A nanobody against the MmcQ/YjbR family DNA-binding protein of Sinorhizobium faces a chemically mixed site. Tryptophans and aliphatic side chains lie beside charged groups and glycine-containing loops, so a binder must cover nonpolar surface without leaving buried polar groups unpaired.

Target sequence: MLTAEIEKLALSLPGTQENAHFGARDFRVGNRIFMTLPEAGRAVFKFTPDQQRMLLETEPGVCAAVPGGWGARGWTSLYFVGADNELIRQSMETAWRNVAPRRLAIKSGDH

Starting nanobody: EVQLVESGGGVVQPGGSLRLSCAASGFTISRYSMYWYRQAAGIERELIASIETDGTTWYVDSVKGRFTISRDNSENTMYLQMNSLRAEDTGLYYCAKTREPDPEFPPLIPGDYYWGQGTLVTVSS

Backbone model:
């Protein structure tokens, strides 16, 4: 999946807005960040530590914990050039749900 | 002007100790998360230790129990006490700070930081 496709997918999630700050790009819902794009081919998701552990166990070739305390709190890199498109979509939606207002999370992922 | 100046590197035998210093100017060190990175030849920089504004520390597993990060706010200086040094600890050691006091997402690329010049540590057997 290309960077532009990642951006389009993120912006398709309800209430999602992109912000640019000193060239850093982040994606928010309810003014809470769930994804960043620090460099080409790499997305960073705000996961819980349990979500991170599961992903690292099942997909160790395309993801890694962010180093340091950020990674200990669940922030996780996904190298999306080598990742399956469904993995990327599911990861993005998981991160979005972690921060989305309850009404938006129920509408989008209910059922 | 933000400046970070590392010192205290040198040549030491395996099992020895060194204390690195990172003197900061142009900002108040206690307001930022601070970091030590190291770079061995042919390898990208590796985060090895951090200290957050609340004093919470983190260490990469390879140095945990041997290295201690600390800071002295009155001297505006960060330290790395390195004990039980090994040959694999050889490298160029950098201190770093984030651009903002309270980043909302992890700093991950070199452009997210201000860097010192580095201080060389050689552990020679």
């Amino acid at each position: 999946m290309l960077t532009a496709e990642i951006e389009k997918l993120a912006l398709s999630l309800p209430g999602t807005q992109e912000n640019a700050h000193f060239g850093a790009r982040d994606f928010r819902v309810g003014n809470r960040i769930f994804m960043t794009l620090p460099e080409a081919g790499r997305a960073v998701f705000k996961f819980t530590p349990d979500q991170q552990r599961m992903l690292l166990e099942t997909e160790p070739g395309v993801c890694a914990a962010v180093p340091g305390g950020w990674g200990a709190r669940g922030w996780t890199s996904l190298y999306f050039v080598g990742a399956d498109n469904e993995l990327i979509r599911q990861s993005m939606e998981t991160a979005w749900r972690n921060v989305a207002p309850r009404r938006l999370a129920i509408k989008s992922g209910d059922h | 002007e933000v400046q970070l100046v590392e010192s205290g590197g040198g040549v030491v035998q395996p099992g020895g100790s060194l204390r690195l210093s990172c003197a900061a100017s142009g900002f108040t060190i206690s307001r930022y998360s601070m970091y030590w990175y190291r770079q061995a030849a042919g390898i990208e920089r590796e985060l090895i230790a951090s200290i957050e504004t609340d004093g919470t520390t983190w260490y990469v597993d390879s140095v945990k129990g041997r290295f201690t990060i600390s800071r002295d706010n009155s001297e505006n200086t960060m330290y790395l006490q390195m004990n039980s040094l090994r040959a694999e600890d050889t490298g160029l050691y950098y201190c770093a700070k984030t651009r903002e006091p309270d980043p909302e997402f992890p700093p991950l690329i070199p452009g997210d930081y201000y860097w010192g010049q580095g201080t060389l540590v050689t552990v020679s057997s």

All structures and outcomes here come from computation, and none from measurement. Residues are numbered sequentially along each chain, not by an antibody scheme. Each mutant is made from the running best, initially the starting nanobody.

## Mutant 1: P107M

P107, in the binder's CDR3, rests against target W70. With P107M, the mutant is predicted to roughly match the running best, which stays in place. Methionine keeps W70 and reaches target H21, but binder E104 loses its salt bridge to target R28, so gains and losses may cancel.

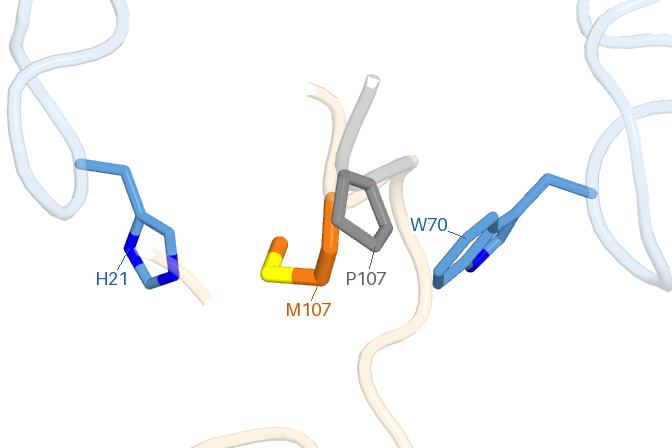
P107M beside target H21 and W70, with the old side chain gray, the new one orange and target residues blue. Dashes in these pictures mark polar contacts in a single prediction; a bond that most other predictions lack is treated as absent in the text.

## Mutant 2: E52Q

E52, in CDR2, forms a salt bridge with target R73. The E52Q change seems to hurt predicted binding. Glutamine hydrogen-bonds to R73 and the target's G68 backbone, but these neutral interactions may not make up for the lost charge.

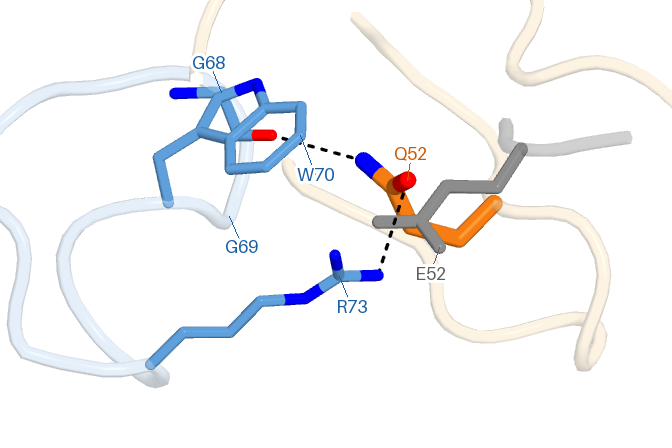
E52Q with target G68, G69, W70 and R73.

## Mutant 3: W58S

W58, also in CDR2, lies against target G68. Following W58S, the nanobody is expected to bind far less tightly. No reliable bound arrangement emerges. Glycine leaves its backbone open to a flat ring, and serine is probably too small to cover it.

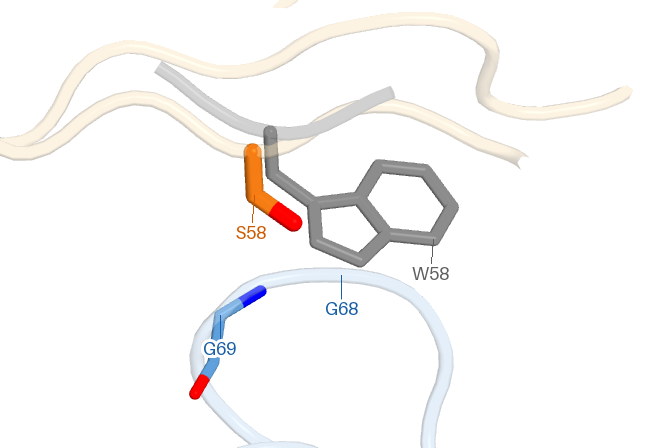
W58S with target G68 and G69.

## Mutant 4: S50L

S50, in CDR2, makes no consistent contact with the target. The S50L mutant's predicted affinity increases, and it becomes the running best. Leucine meets target P67 and G68, while binder E52 trades its R73 salt bridge for a hydrogen bond to the target's G69 backbone. The larger nonpolar side chain likely fills space beside this loop.

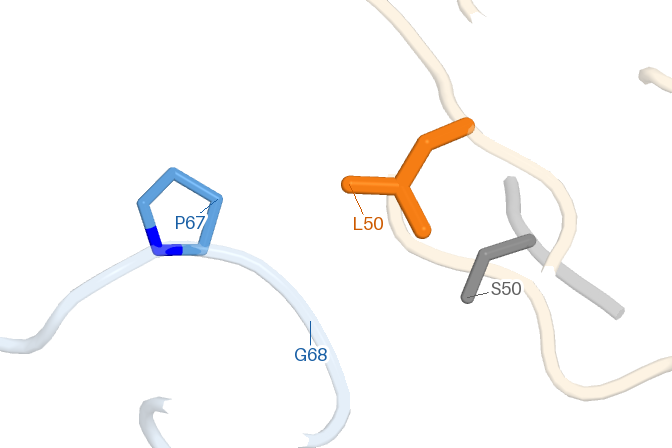
S50L with target P67 and G68.

## Mutant 5: E52D

Binder E52 now hydrogen-bonds to the backbone of target G69. With E52D installed, the nanobody is predicted to be an inferior binder. Aspartate keeps that bond, but CDR3 loses contacts with target A24, D26 and R28. Since glutamine also falls short, both length and charge may matter here.

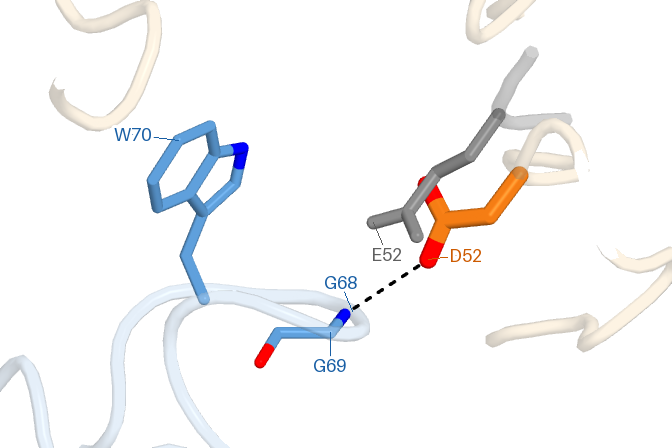
E52D with target G68, G69 and W70.

## Mutant 6: P106Y

P106, in CDR3, nestles among target V66, W70 and W75. The prediction is that P106Y greatly weakens binding. The complex cannot be modelled with confidence, plausibly because tyrosine is too large for the space that proline occupies.

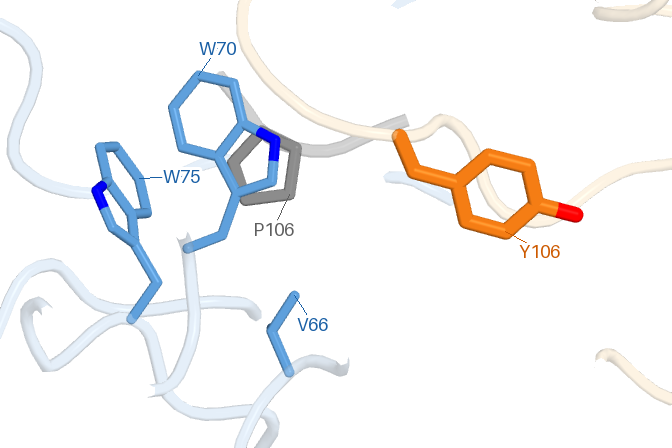
P106Y laid onto the earlier design's pose, with target V66, W70 and W75.

## Mutant 7: F105Y+I109H

In CDR3, F105 touches target A24, D26, I33, T36 and W75, while I109 touches target P38 and E39. With F105Y+I109H, the running best is predicted to be outperformed, and both mutations are carried forward. Tyrosine retains A24, I33 and T36, and histidine lies against target G23, A24 and P38. Reaching the G23 loop may help, but neither mutation can be credited alone.

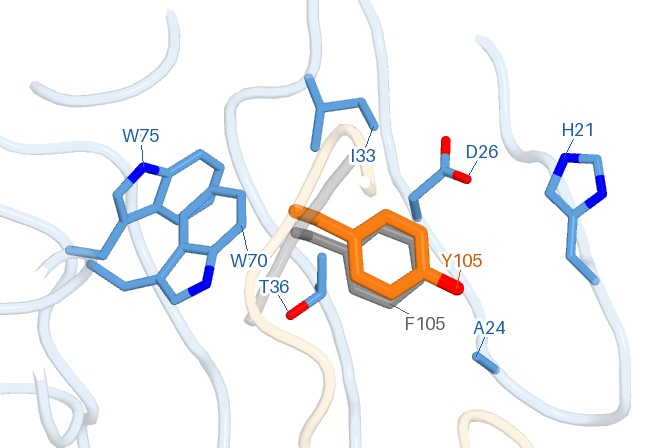
F105Y with nearby target residues, including A24, I33 and T36.

## Mutant 8: H109V

Binder H109 spans target G23, A24 and P38. The H109V change appears to hurt modelled binding badly. Valine keeps A24 and P38 but misses G23, as the original isoleucine does. This suggests that histidine's flat, polar ring suits the exposed backbone better than a branched hydrocarbon.

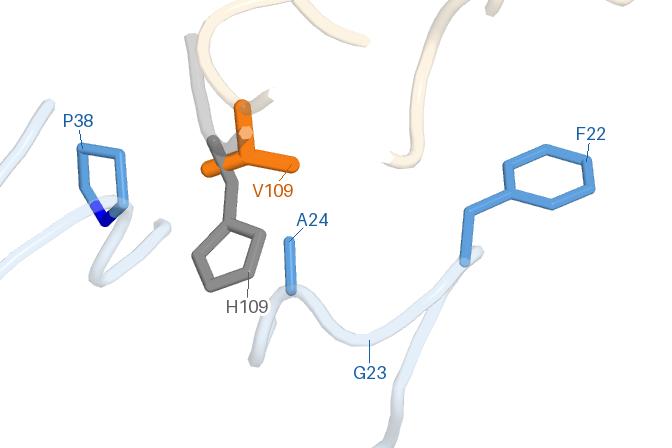
H109V with target F22, G23, A24 and P38.

## Mutant 9: W58H

Binder W58 now covers target P67 as well as G68. Following W58H, the nanobody is expected to bind less tightly. Histidine touches only G68, and binder L50 also loses P67. The smaller ring probably cannot span the loop.

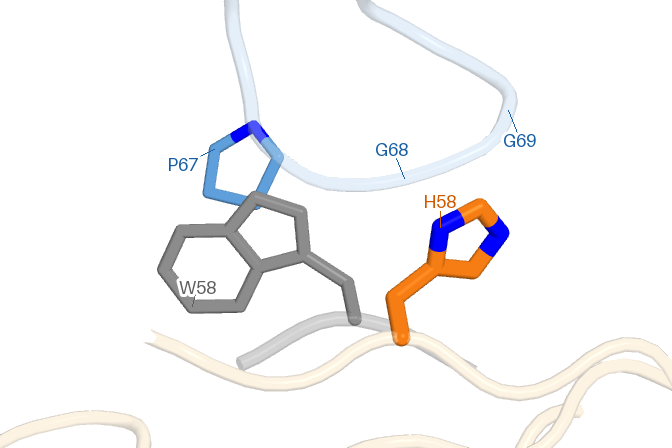
W58H with target P67, G68 and G69.

## Mutant 10: Y105I+H109A

Binder Y105 contacts target A24, I33 and T36, and binder H109 contacts target G23, A24 and P38. The Y105I+H109A mutant's computed affinity decreases. Isoleucine exchanges A24 for target H21, while alanine only grazes A24 and P38. Losing either ring could be responsible.

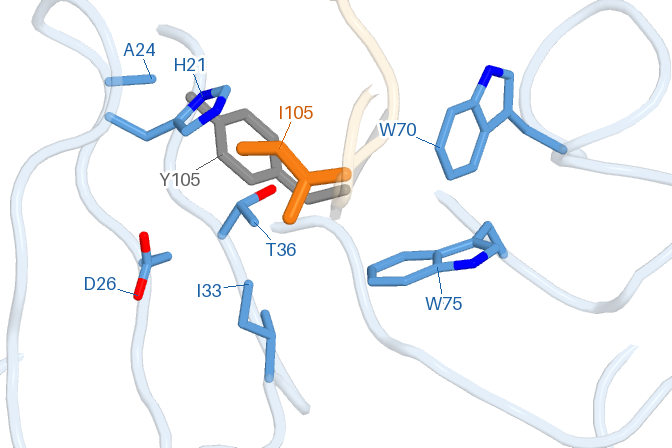
Y105I with nearby target residues, including H21, A24, I33 and T36.

## Mutant 11: E104D

E104, in CDR3, forms a salt bridge with target R28. With E104D installed, the nanobody is predicted to be a poorer binder. Aspartate merely brushes target R28, I33, W70 and W75, and binder Y105 loses target T36. The charge is unchanged, so the likely cause is a side chain too short to pair well with the arginine.

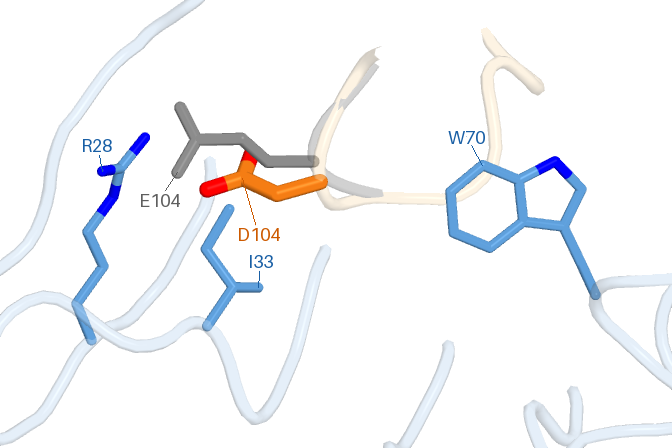
E104D with target R28, I33 and W70.

## Mutant 12: D102N

D102, in CDR3, has no lasting contact with the target. The prediction is that D102N strengthens binding, and this mutant becomes the running best. Asparagine makes no lasting contact either, so contacts do not explain the gain. Removing a charge from this acidic loop might alter its preferred shape.

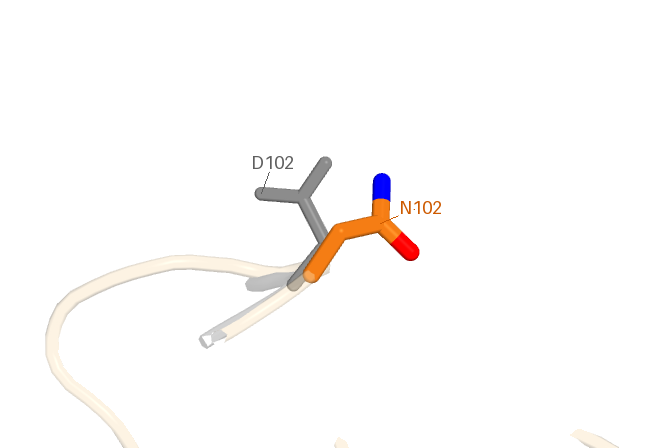
D102N, with no target residue near enough to be drawn.

## Mutant 13: P106A

Binder P106 still sits among target V66, W70 and W75. Against P106A, the running best is predicted to remain much the better binder. Alanine keeps only W75, the nanobody shifts on the target, and binder E104 loses its salt bridge. Proline probably both fills the space and holds its neighbours in position.

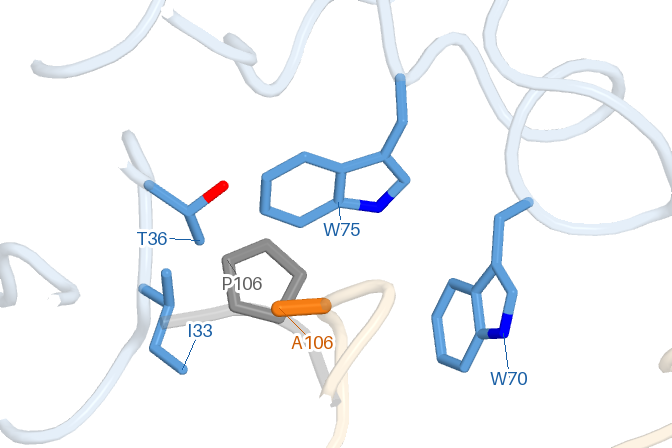
P106A with target I33, T36, W70 and W75, the old binder laid onto the new pose.

## Mutant 14: L50H+L108F

Binder L50 touches target P67, and L108 in CDR3 touches target P38 and V66. The L50H+L108F change seems to hurt predicted binding severely. The nanobody repositions, with histidine against target G68 and hydrogen-bonded to the G69 backbone, and phenylalanine against target P38 and V44. Rigid rings may fit less readily than the leucines, though the two effects cannot be separated.

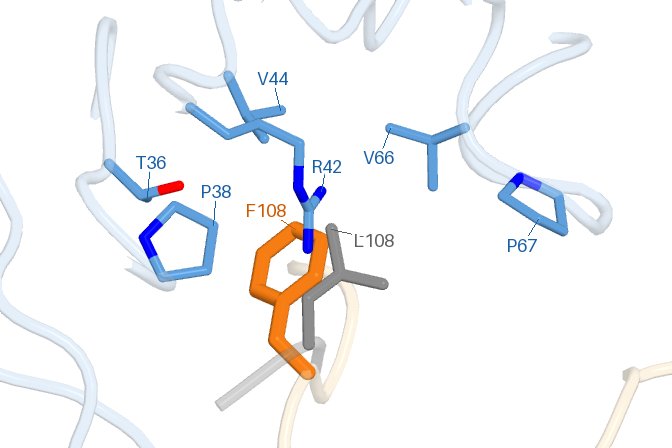
L108F with nearby target residues, including P38, V44 and V66.

## Mutant 15: W58Y

Binder W58 lies across target P67 and G68. Following W58Y, binding is expected to be less tight. Tyrosine, like histidine, keeps G68 and loses P67. An aromatic ring alone is apparently insufficient, and tryptophan's breadth seems to count.

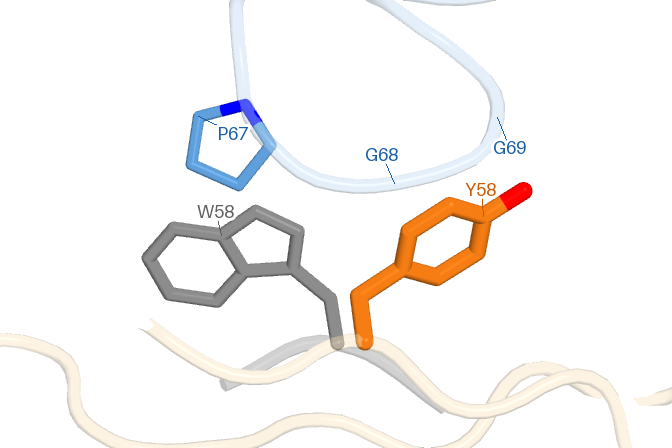
W58Y with target P67, G68 and G69.

## Mutant 16: P106G+L108D

Binder P106 contacts target V66, W70 and W75, while binder L108 contacts target P38 and V66. The P106G+L108D mutant's predicted affinity falls sharply. No dependable placement on the target is found. Glycine may loosen the loop, and aspartate would bring a charge against nonpolar surface, so either could contribute.

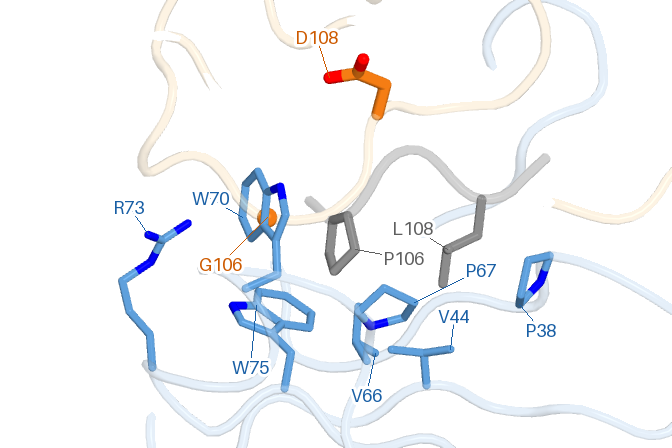
P106G+L108D laid onto the earlier design's pose, with target residues including P38, V66, W70 and W75.

## Mutant 17: P106S

This mutation puts a small polar side chain where binder P106 meets target V66, W70 and W75. With P106S installed, the nanobody is predicted to be a far inferior binder. Its position on the target is uncertain. As with the other replacements, the likely loss is proline's combination of compact nonpolar shape and backbone restraint.

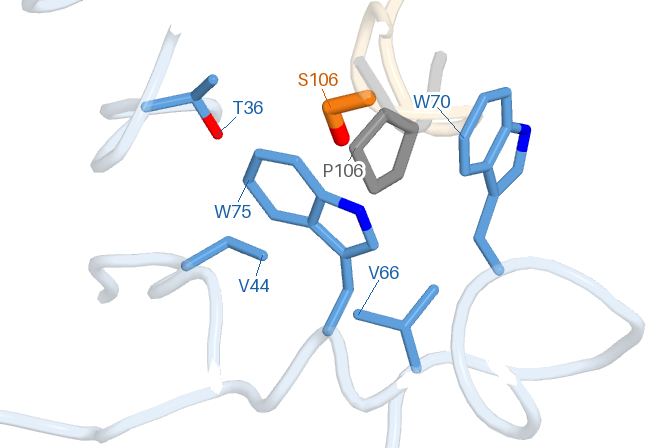
P106S with target T36, V44, V66, W70 and W75.

## What the target wants

The overall best design carries S50L+D102N+F105Y+I109H. It is predicted to bind far better than the starting nanobody, and its interface is modelled with confidence.

Final sequence: EVQLVESGGGVVQPGGSLRLSCAASGFTISRYSMYWYRQAAGIERELIALIETDGTTWYVDSVKGRFTISRDNSENTMYLQMNSLRAEDTGLYYCAKTREPNPEYPPLHPGDYYWGQGTLVTVSS

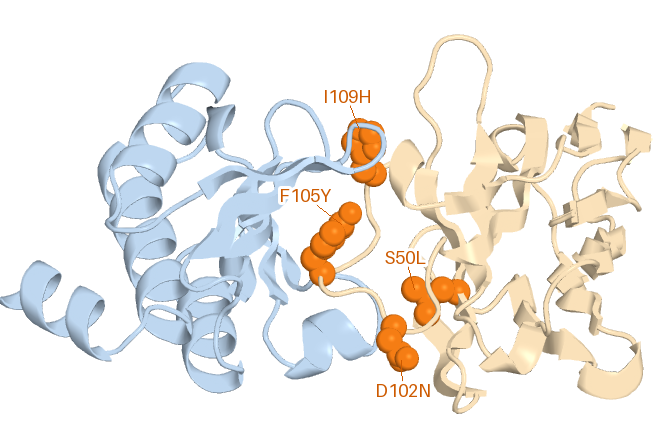
The final complex, with the target pale blue, the binder pale orange and side chains that differ from the start as orange spheres.

The predictions favor a CDR3 with proline at 106, set against target V66, W70 and W75. Around it, they favor a glutamate at 104 long enough to reach target R28, and histidine at 109, which in the final model hydrogen-bonds to the target's G23 backbone. Binder Y105 covers target I33 and T36, and binder L108 covers target P38 and V66, though neither is tested alone. Neutral asparagine is preferred to aspartate at 102, and position 107 tolerates methionine in the starting design.

In CDR2, the predictions favor close coverage of target P67 through G69, with leucine at 50, glutamate at 52 and the broad ring of tryptophan at 58. They argue against replacing P106, shrinking W58, shortening either glutamate, neutralizing E52 or exchanging H109 for a small aliphatic residue.